Student: What surface does this nanobody cover on its target, a carrier domain-containing protein from Actinomycetes?

Target: MPGTTTTDRARIVAEISAALHDVLDYDLPELTEDSRLFDELGLDSTGVFEMLMRLEESLDIEFDTDSLEMAHFASVRSLTDFIAAESGARG

Starting nanobody: QVQLVESGGGLVQPGGSLRLSCAASGRGIKFLDMNWVRQPPGKGLEWVSGINHDGSEKTYADSVEGRFTIIRDNDKKMVYLQMTSLKTEDTAVYYCARTEGRRGRLVYEGQGTQVTVSS

Computed backbone of the complex, before any changes:
Amino acid sequence: MPGTTTTDRARIVAEISAALHDVLDYDLPELTEDSRLFDELGLDSTGVFEMLMRLEESLDIEFDTDSLEMAHFASVRSLTDFIAAESGARG
Amino acid sequence: QVQLVESGGGLVQPGGSLRLSCAASGRGIKFLDMNWVRQPPGKGLEWVSGINHDGSEKTYADSVEGRFTIIRDNDKKMVYLQMTSLKTEDTAVYYCARTEGRRGRLVYEGQGTQVTVSS
């Protein structure tokens, strides 16, 4: 049973990037999986909450907010990894 | 969405103490910076106190510093305002508010709780 594929991961990364463009109120630099959301892009805790809301809608999922931590939003990669693991665990 | 309900207001004498409660419902409150604001009779809203998402940073308006303490309990989804040495000028409707956006816009939706300080 595949847990995560390149297509699934690519979609997750794309939705994270779209949400960042929506939540952050400026022209973002080119994003990569290594982009750091807090220190580099200026995401704050309010932005994390907004990211959560948008990603649940766009990915049609419901985050387990008990397991979700601020550290998961440290980079595009860390958030992608968390979402992919949650999706695979259900699957 | 997060919904906020204030309680704990009442009539107290000058010098008295009171603790306000803010009960949050919804998911994600542990990621939100929270605030108390108040509206004195016939005046606009004024910010009172703030606390960041994990409680490591607390801030206060000059007029209440040393007298009020903001507290949060993320496990219980509660924010409190412990008020001591109350003065008549603290009379107001108090609202719990979350911080939104990079400019720190305050969002409040509850009915507030009335605090009246009178001898």

Tutor: A largely helical patch, where the target's hydrophobic Val48, Phe49, Leu68 and Met70 lie among polar Ser45 and Thr46 and several glutamates. Numbering runs sequentially along each chain, not by an antibody scheme. All structures and outcomes here are computed, and only experiments could confirm them.

Student: What does the first round's mutation, F31S in CDR1, do?

Tutor: It is predicted to be strongly deleterious. Binder Phe31 rests against target Val48, Leu68, Glu69 and Met70. With serine, no reliable binding arrangement emerges, probably because a small polar group cannot cover that greasy surface.

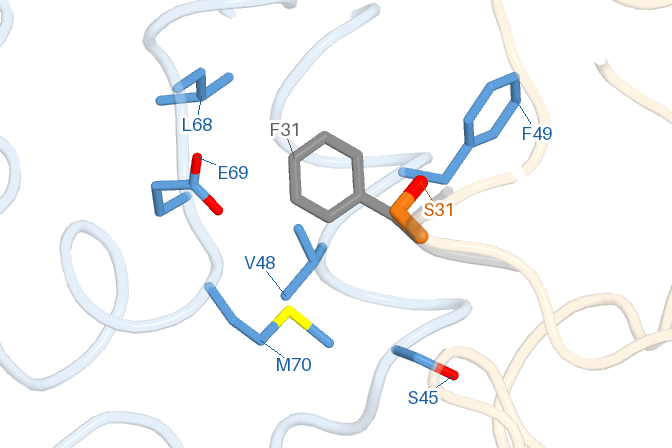
F31S overlaid on the earlier pose near target Val48, Leu68 and Met70, with the old side chain gray, the new orange and target residues blue. Here and below, any dashes link polar atoms that lie close in one sampled model; only those that persist from model to model count as bonds in the text.

Student: And R102L, in CDR3?

Tutor: It is predicted to be neutral. The arginine grazes target Asp25 and Tyr26, while leucine leans on Leu24. The trade brings no clear gain, so the starting design remains our baseline.

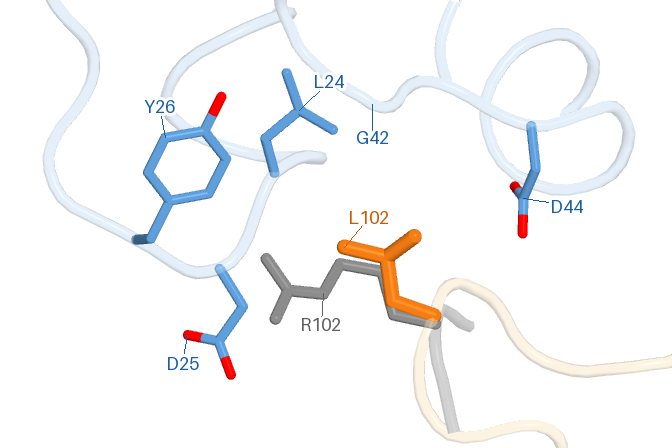
R102L beside target Leu24, Asp25 and Tyr26.

Student: What about K58T, at the edge of CDR2?

Tutor: The prediction is essentially unchanged. Neither side chain keeps contact with the target.

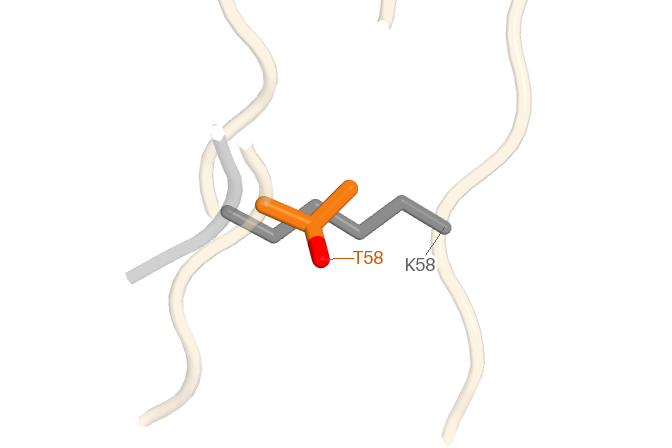
K58T, with no target residue close enough to draw.

Student: Suppose F31Y comes with E100R in CDR3?

Tutor: The pair comes out far behind in the prediction and cannot be placed confidently. Removing binder Glu100's negative charge near target Glu50 looks attractive, but tyrosine's hydroxyl may suit Phe31's hydrophobic site poorly, or arginine may be too bulky.

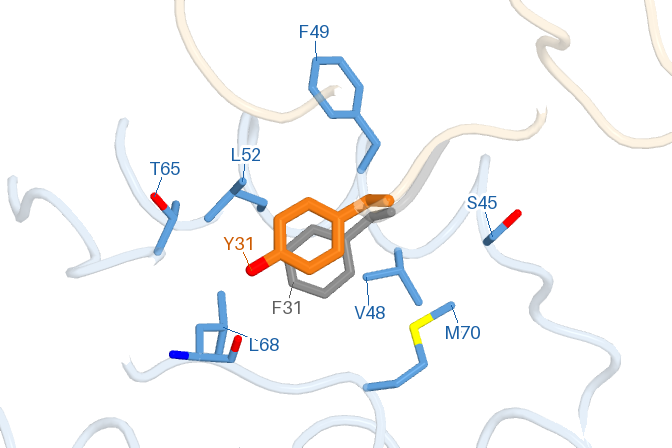
F31Y overlaid on the earlier pose, among target Val48, Phe49 and Leu68.

Student: How about H53Y in CDR2, with E100S?

Tutor: That is predicted to be beneficial and becomes the baseline. Binder Tyr53 lies against target Ser45 and Met70, as histidine does. Binder Ser100 only brushes target Thr46, whose hydrogen bond with binder Thr99 shifts from that residue's backbone to its side chain. Relieving repulsion from target Glu50 may help, as may the larger ring, but this round cannot separate them.

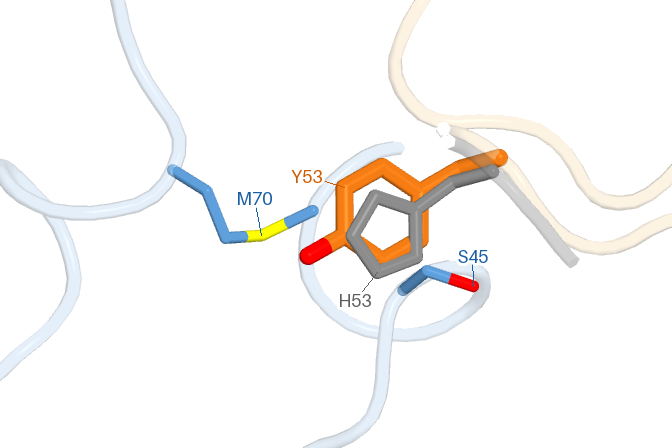
H53Y beside target Ser45 and Met70.

Student: What does R102L do on this baseline?

Tutor: Again it comes out level and is not kept. Faint contacts with target Val23 and Asp25 give way to packing against Leu24.

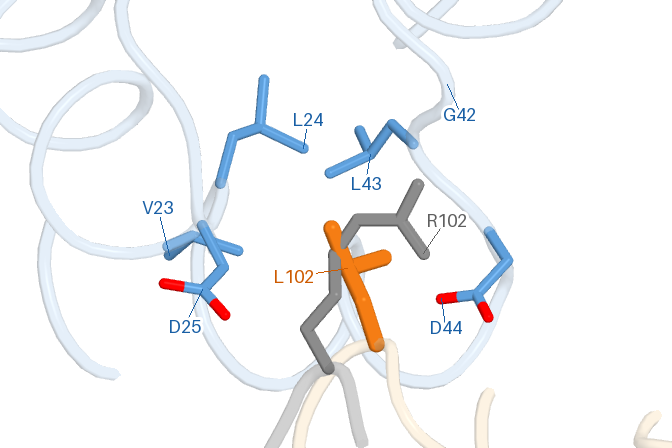
R102L near target Val23, Leu24 and Asp25.

Student: And T99I, in CDR3?

Tutor: Neutral, in the prediction. Threonine packs and hydrogen-bonds with target Thr46, whereas isoleucine hardly reaches it, so that bond seems dispensable.

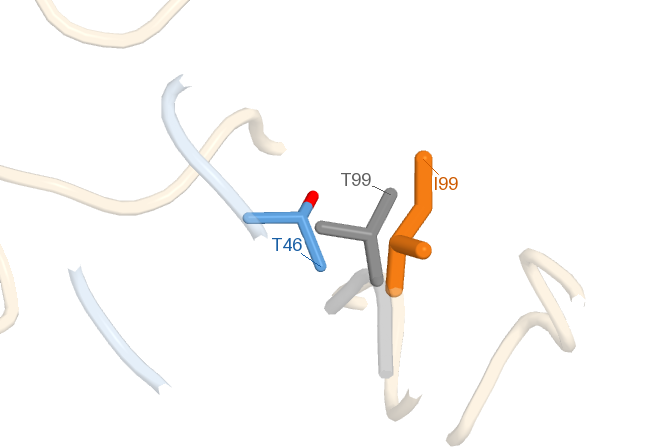
T99I beside target Thr46.

Student: What about two prolines, D33P in CDR1 and R102P?

Tutor: Together they are predicted to be deleterious. Binder position 33 trades a hydrogen bond to target Ser45 for packing against Thr46, while binder Pro102 skims target Val23. Binder Lys30 gains a hydrogen bond to target Asp66's backbone, but binder Arg27 loses its hold on target Glu62 and Phe63. Either proline might reshape the loops.

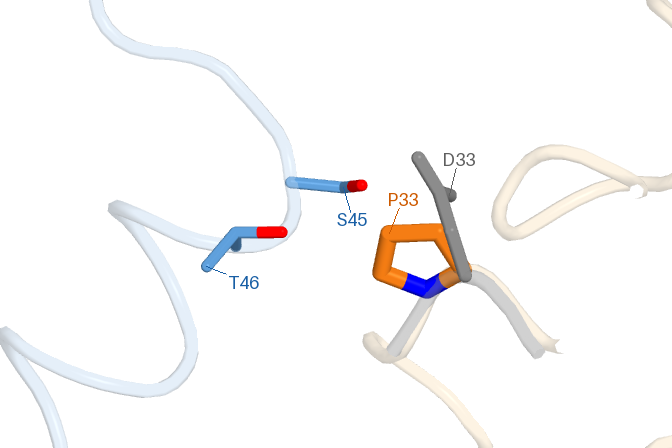
D33P beside target Ser45 and Thr46.

Student: And D33L with S100Y?

Tutor: The prediction puts them far behind, with no dependable pose. Leucine cannot make binder Asp33's hydrogen bond to target Ser45, and tyrosine may crowd the space near target Thr46. Either could be responsible.

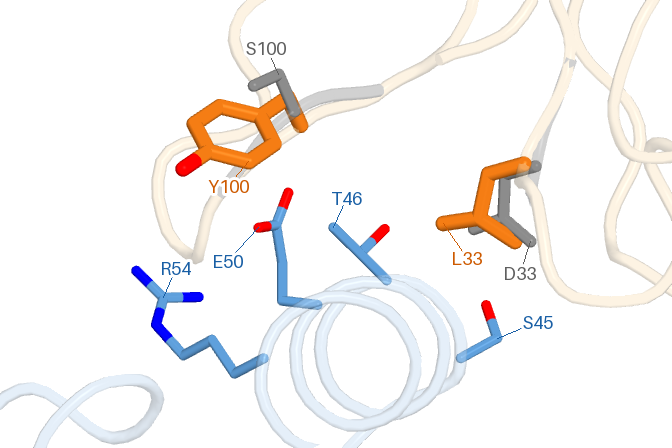
S100Y and D33L overlaid on the earlier pose, near target Ser45, Thr46, Glu50 and Arg54.

Student: How does L32W, in CDR1, fare?

Tutor: It is predicted to be strongly deleterious. Binder Leu32 sits against target Phe49, and tryptophan leaves the docking uncertain. Although also hydrophobic, it may simply be too large.

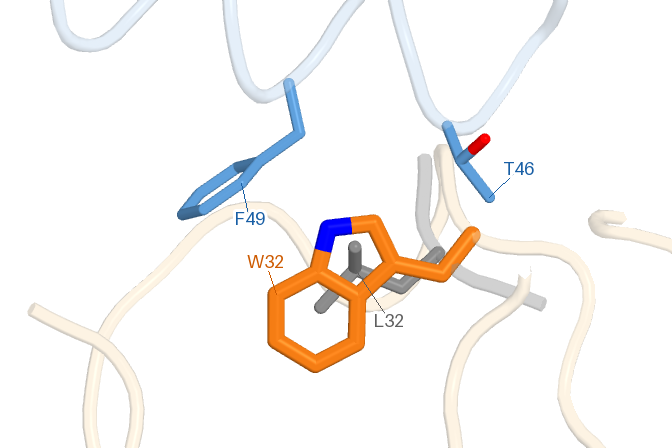
L32W near target Thr46 and Phe49.

Student: And K30S, in the same loop?

Tutor: It falls far behind in the prediction. Binder Lys30 hydrogen-bonds to the backbone of target Thr65 and Leu68 and forms a salt bridge with Glu69. Serine yields no convincing complex, plausibly because it lacks the reach and charge.

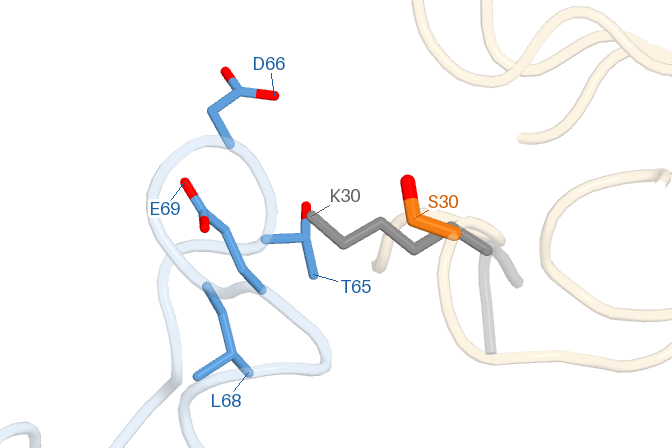
K30S near target Thr65, Leu68 and Glu69.

Student: What about R27N in CDR1, with R98L at the base of CDR3?

Tutor: This round comes out behind, with no trustworthy predicted pose. Binder Arg27 forms salt bridges with target Glu56 and Glu62, while binder Arg98 just grazes target Phe49. Losing positive charge against an acidic surface may hurt, though neither mutation is isolated.

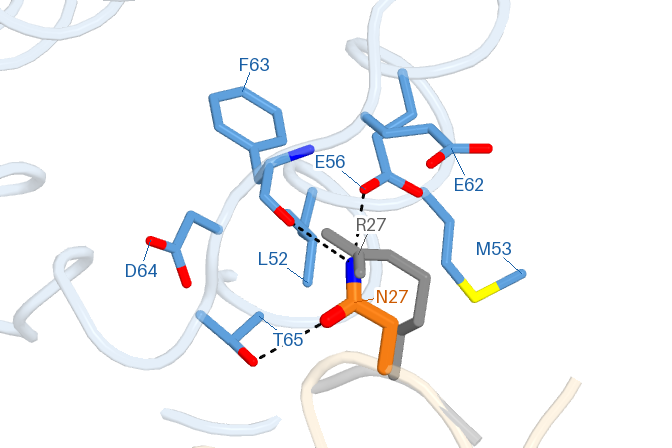
R27N near target Glu56, Glu62 and Phe63.

Student: And F31L with T99A?

Tutor: They are predicted to be deleterious. Of binder Phe31's broad packing, leucine keeps only target Val48, alongside a backbone hydrogen bond to Ser45. Alanine touches target Thr46 without hydrogen-bonding, and binder Lys30 swaps its bridge to target Glu69 for a bond to Asp66's backbone. The lost ring is a likely but unproven cause.

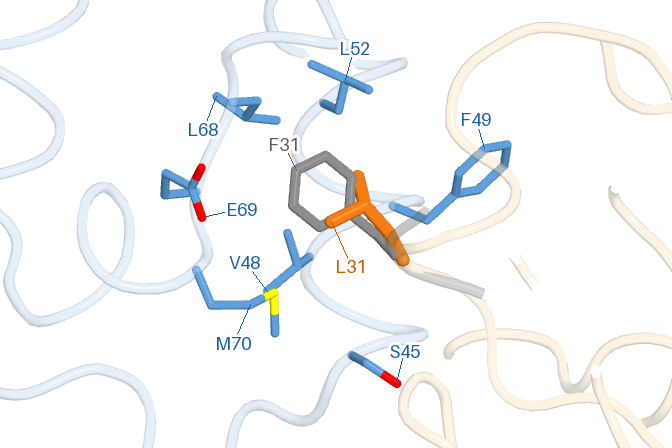
F31L among target Ser45, Val48, Leu68 and Met70.

Student: What does R27Y do?

Tutor: It comes out behind in the prediction. Tyrosine lies along target Phe49, Leu52, Met53 and Thr65 and hydrogen-bonds to Glu56, but gives up arginine's salt bridges and its bond to target Phe63's backbone. Added packing apparently cannot replace those.

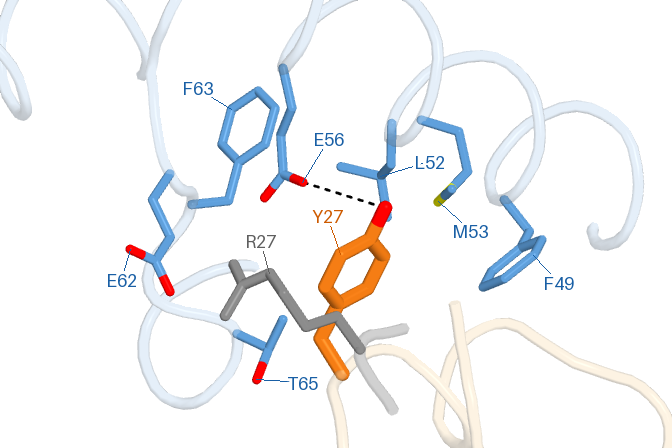
R27Y near target Phe49, Leu52, Glu56 and Glu62.

Student: And G28F, next door?

Tutor: That comes out ahead in the prediction and joins the baseline. Glycine scarcely meets the target, whereas phenylalanine settles against its Phe49, Leu52, Met53, Glu56, Phe63 and Leu68, probably filling vacant, mostly hydrophobic space. Binder Lys30 gains packing with target Thr65 but loses the Glu69 salt bridge, and binder Arg27 loses packing with target Glu62.

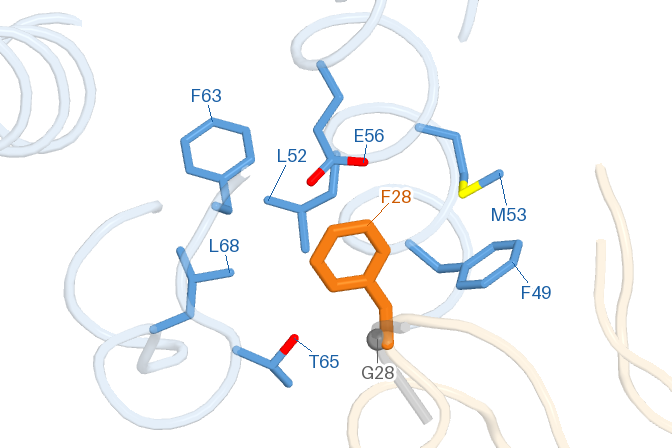
G28F among target Phe49, Leu52, Met53 and Phe63.

Student: How about T99S?

Tutor: It is predicted to be neutral, so threonine stays. The hydrogen bond to target Thr46 fades to a light touch, again at no evident cost.

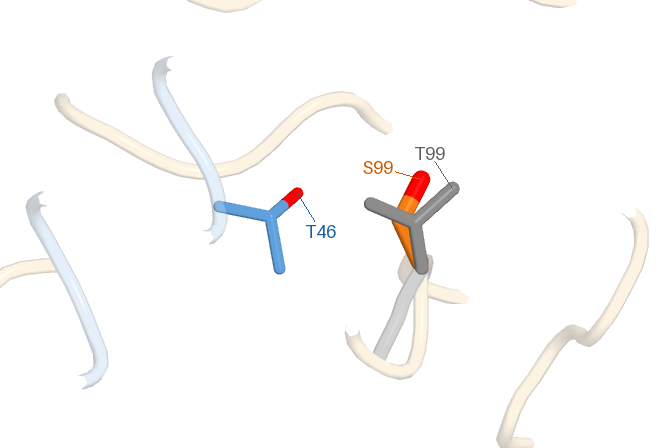
T99S beside target Thr46.

Student: And D33P by itself?

Tutor: It is predicted to be beneficial and is kept. Packing against target Thr46 replaces the hydrogen bond to Ser45. Proline may steady the loop, or help by removing a negative charge facing an acidic target. This casts suspicion on R102P in the earlier pair, although the baseline also differs.

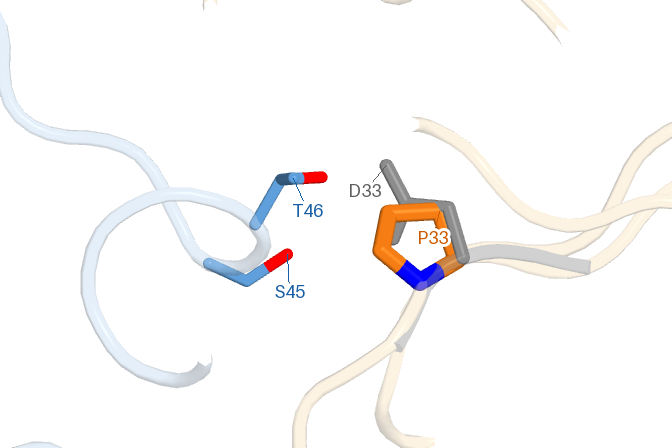
D33P next to target Ser45 and Thr46.

Student: Which design is best overall?

Tutor: The one carrying G28F, D33P, H53Y and E100S. It comes out far ahead of the start in the prediction, with a confidently modelled interface.

Its sequence: QVQLVESGGGLVQPGGSLRLSCAASGRFIKFLPMNWVRQPPGKGLEWVSGINYDGSEKTYADSVEGRFTIIRDNDKKMVYLQMTSLKTEDTAVYYCARTSGRRGRLVYEGQGTQVTVSS

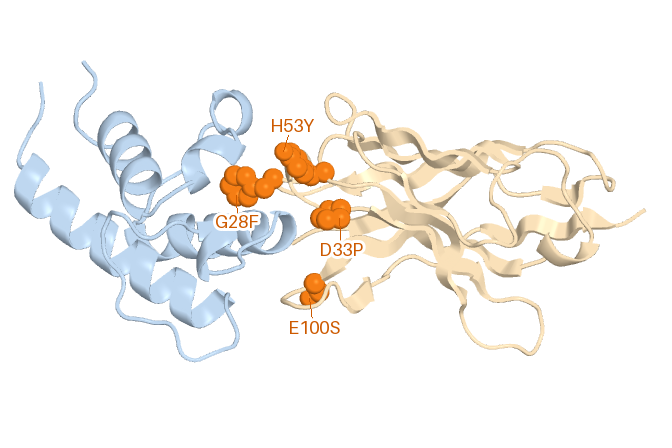
The whole final complex, with the target pale blue, the binder pale orange and the side chains from G28F, D33P, H53Y and E100S as orange spheres.

Student: So what does this target want from a binder?

Tutor: The predictions favor an interface carried by CDR1. On the binder, Phe28 and Phe31 cover the hydrophobic patch, with moderately sized Leu32 and compact Pro33 alongside. Long, positive Arg27 reaches the target's glutamates, and both it and Lys30 bond to target backbone. Binder Tyr53 and small, uncharged Ser100 are favored as a pair, while positions 58, 99 and 102 tolerate the single mutations tried.

The predictions argue against shrinking binder Lys30 or Phe31, replacing Arg27, or putting tryptophan at 32. Bulky residues at 100 and proline at 102 also merit caution, though they appear only in paired mutations.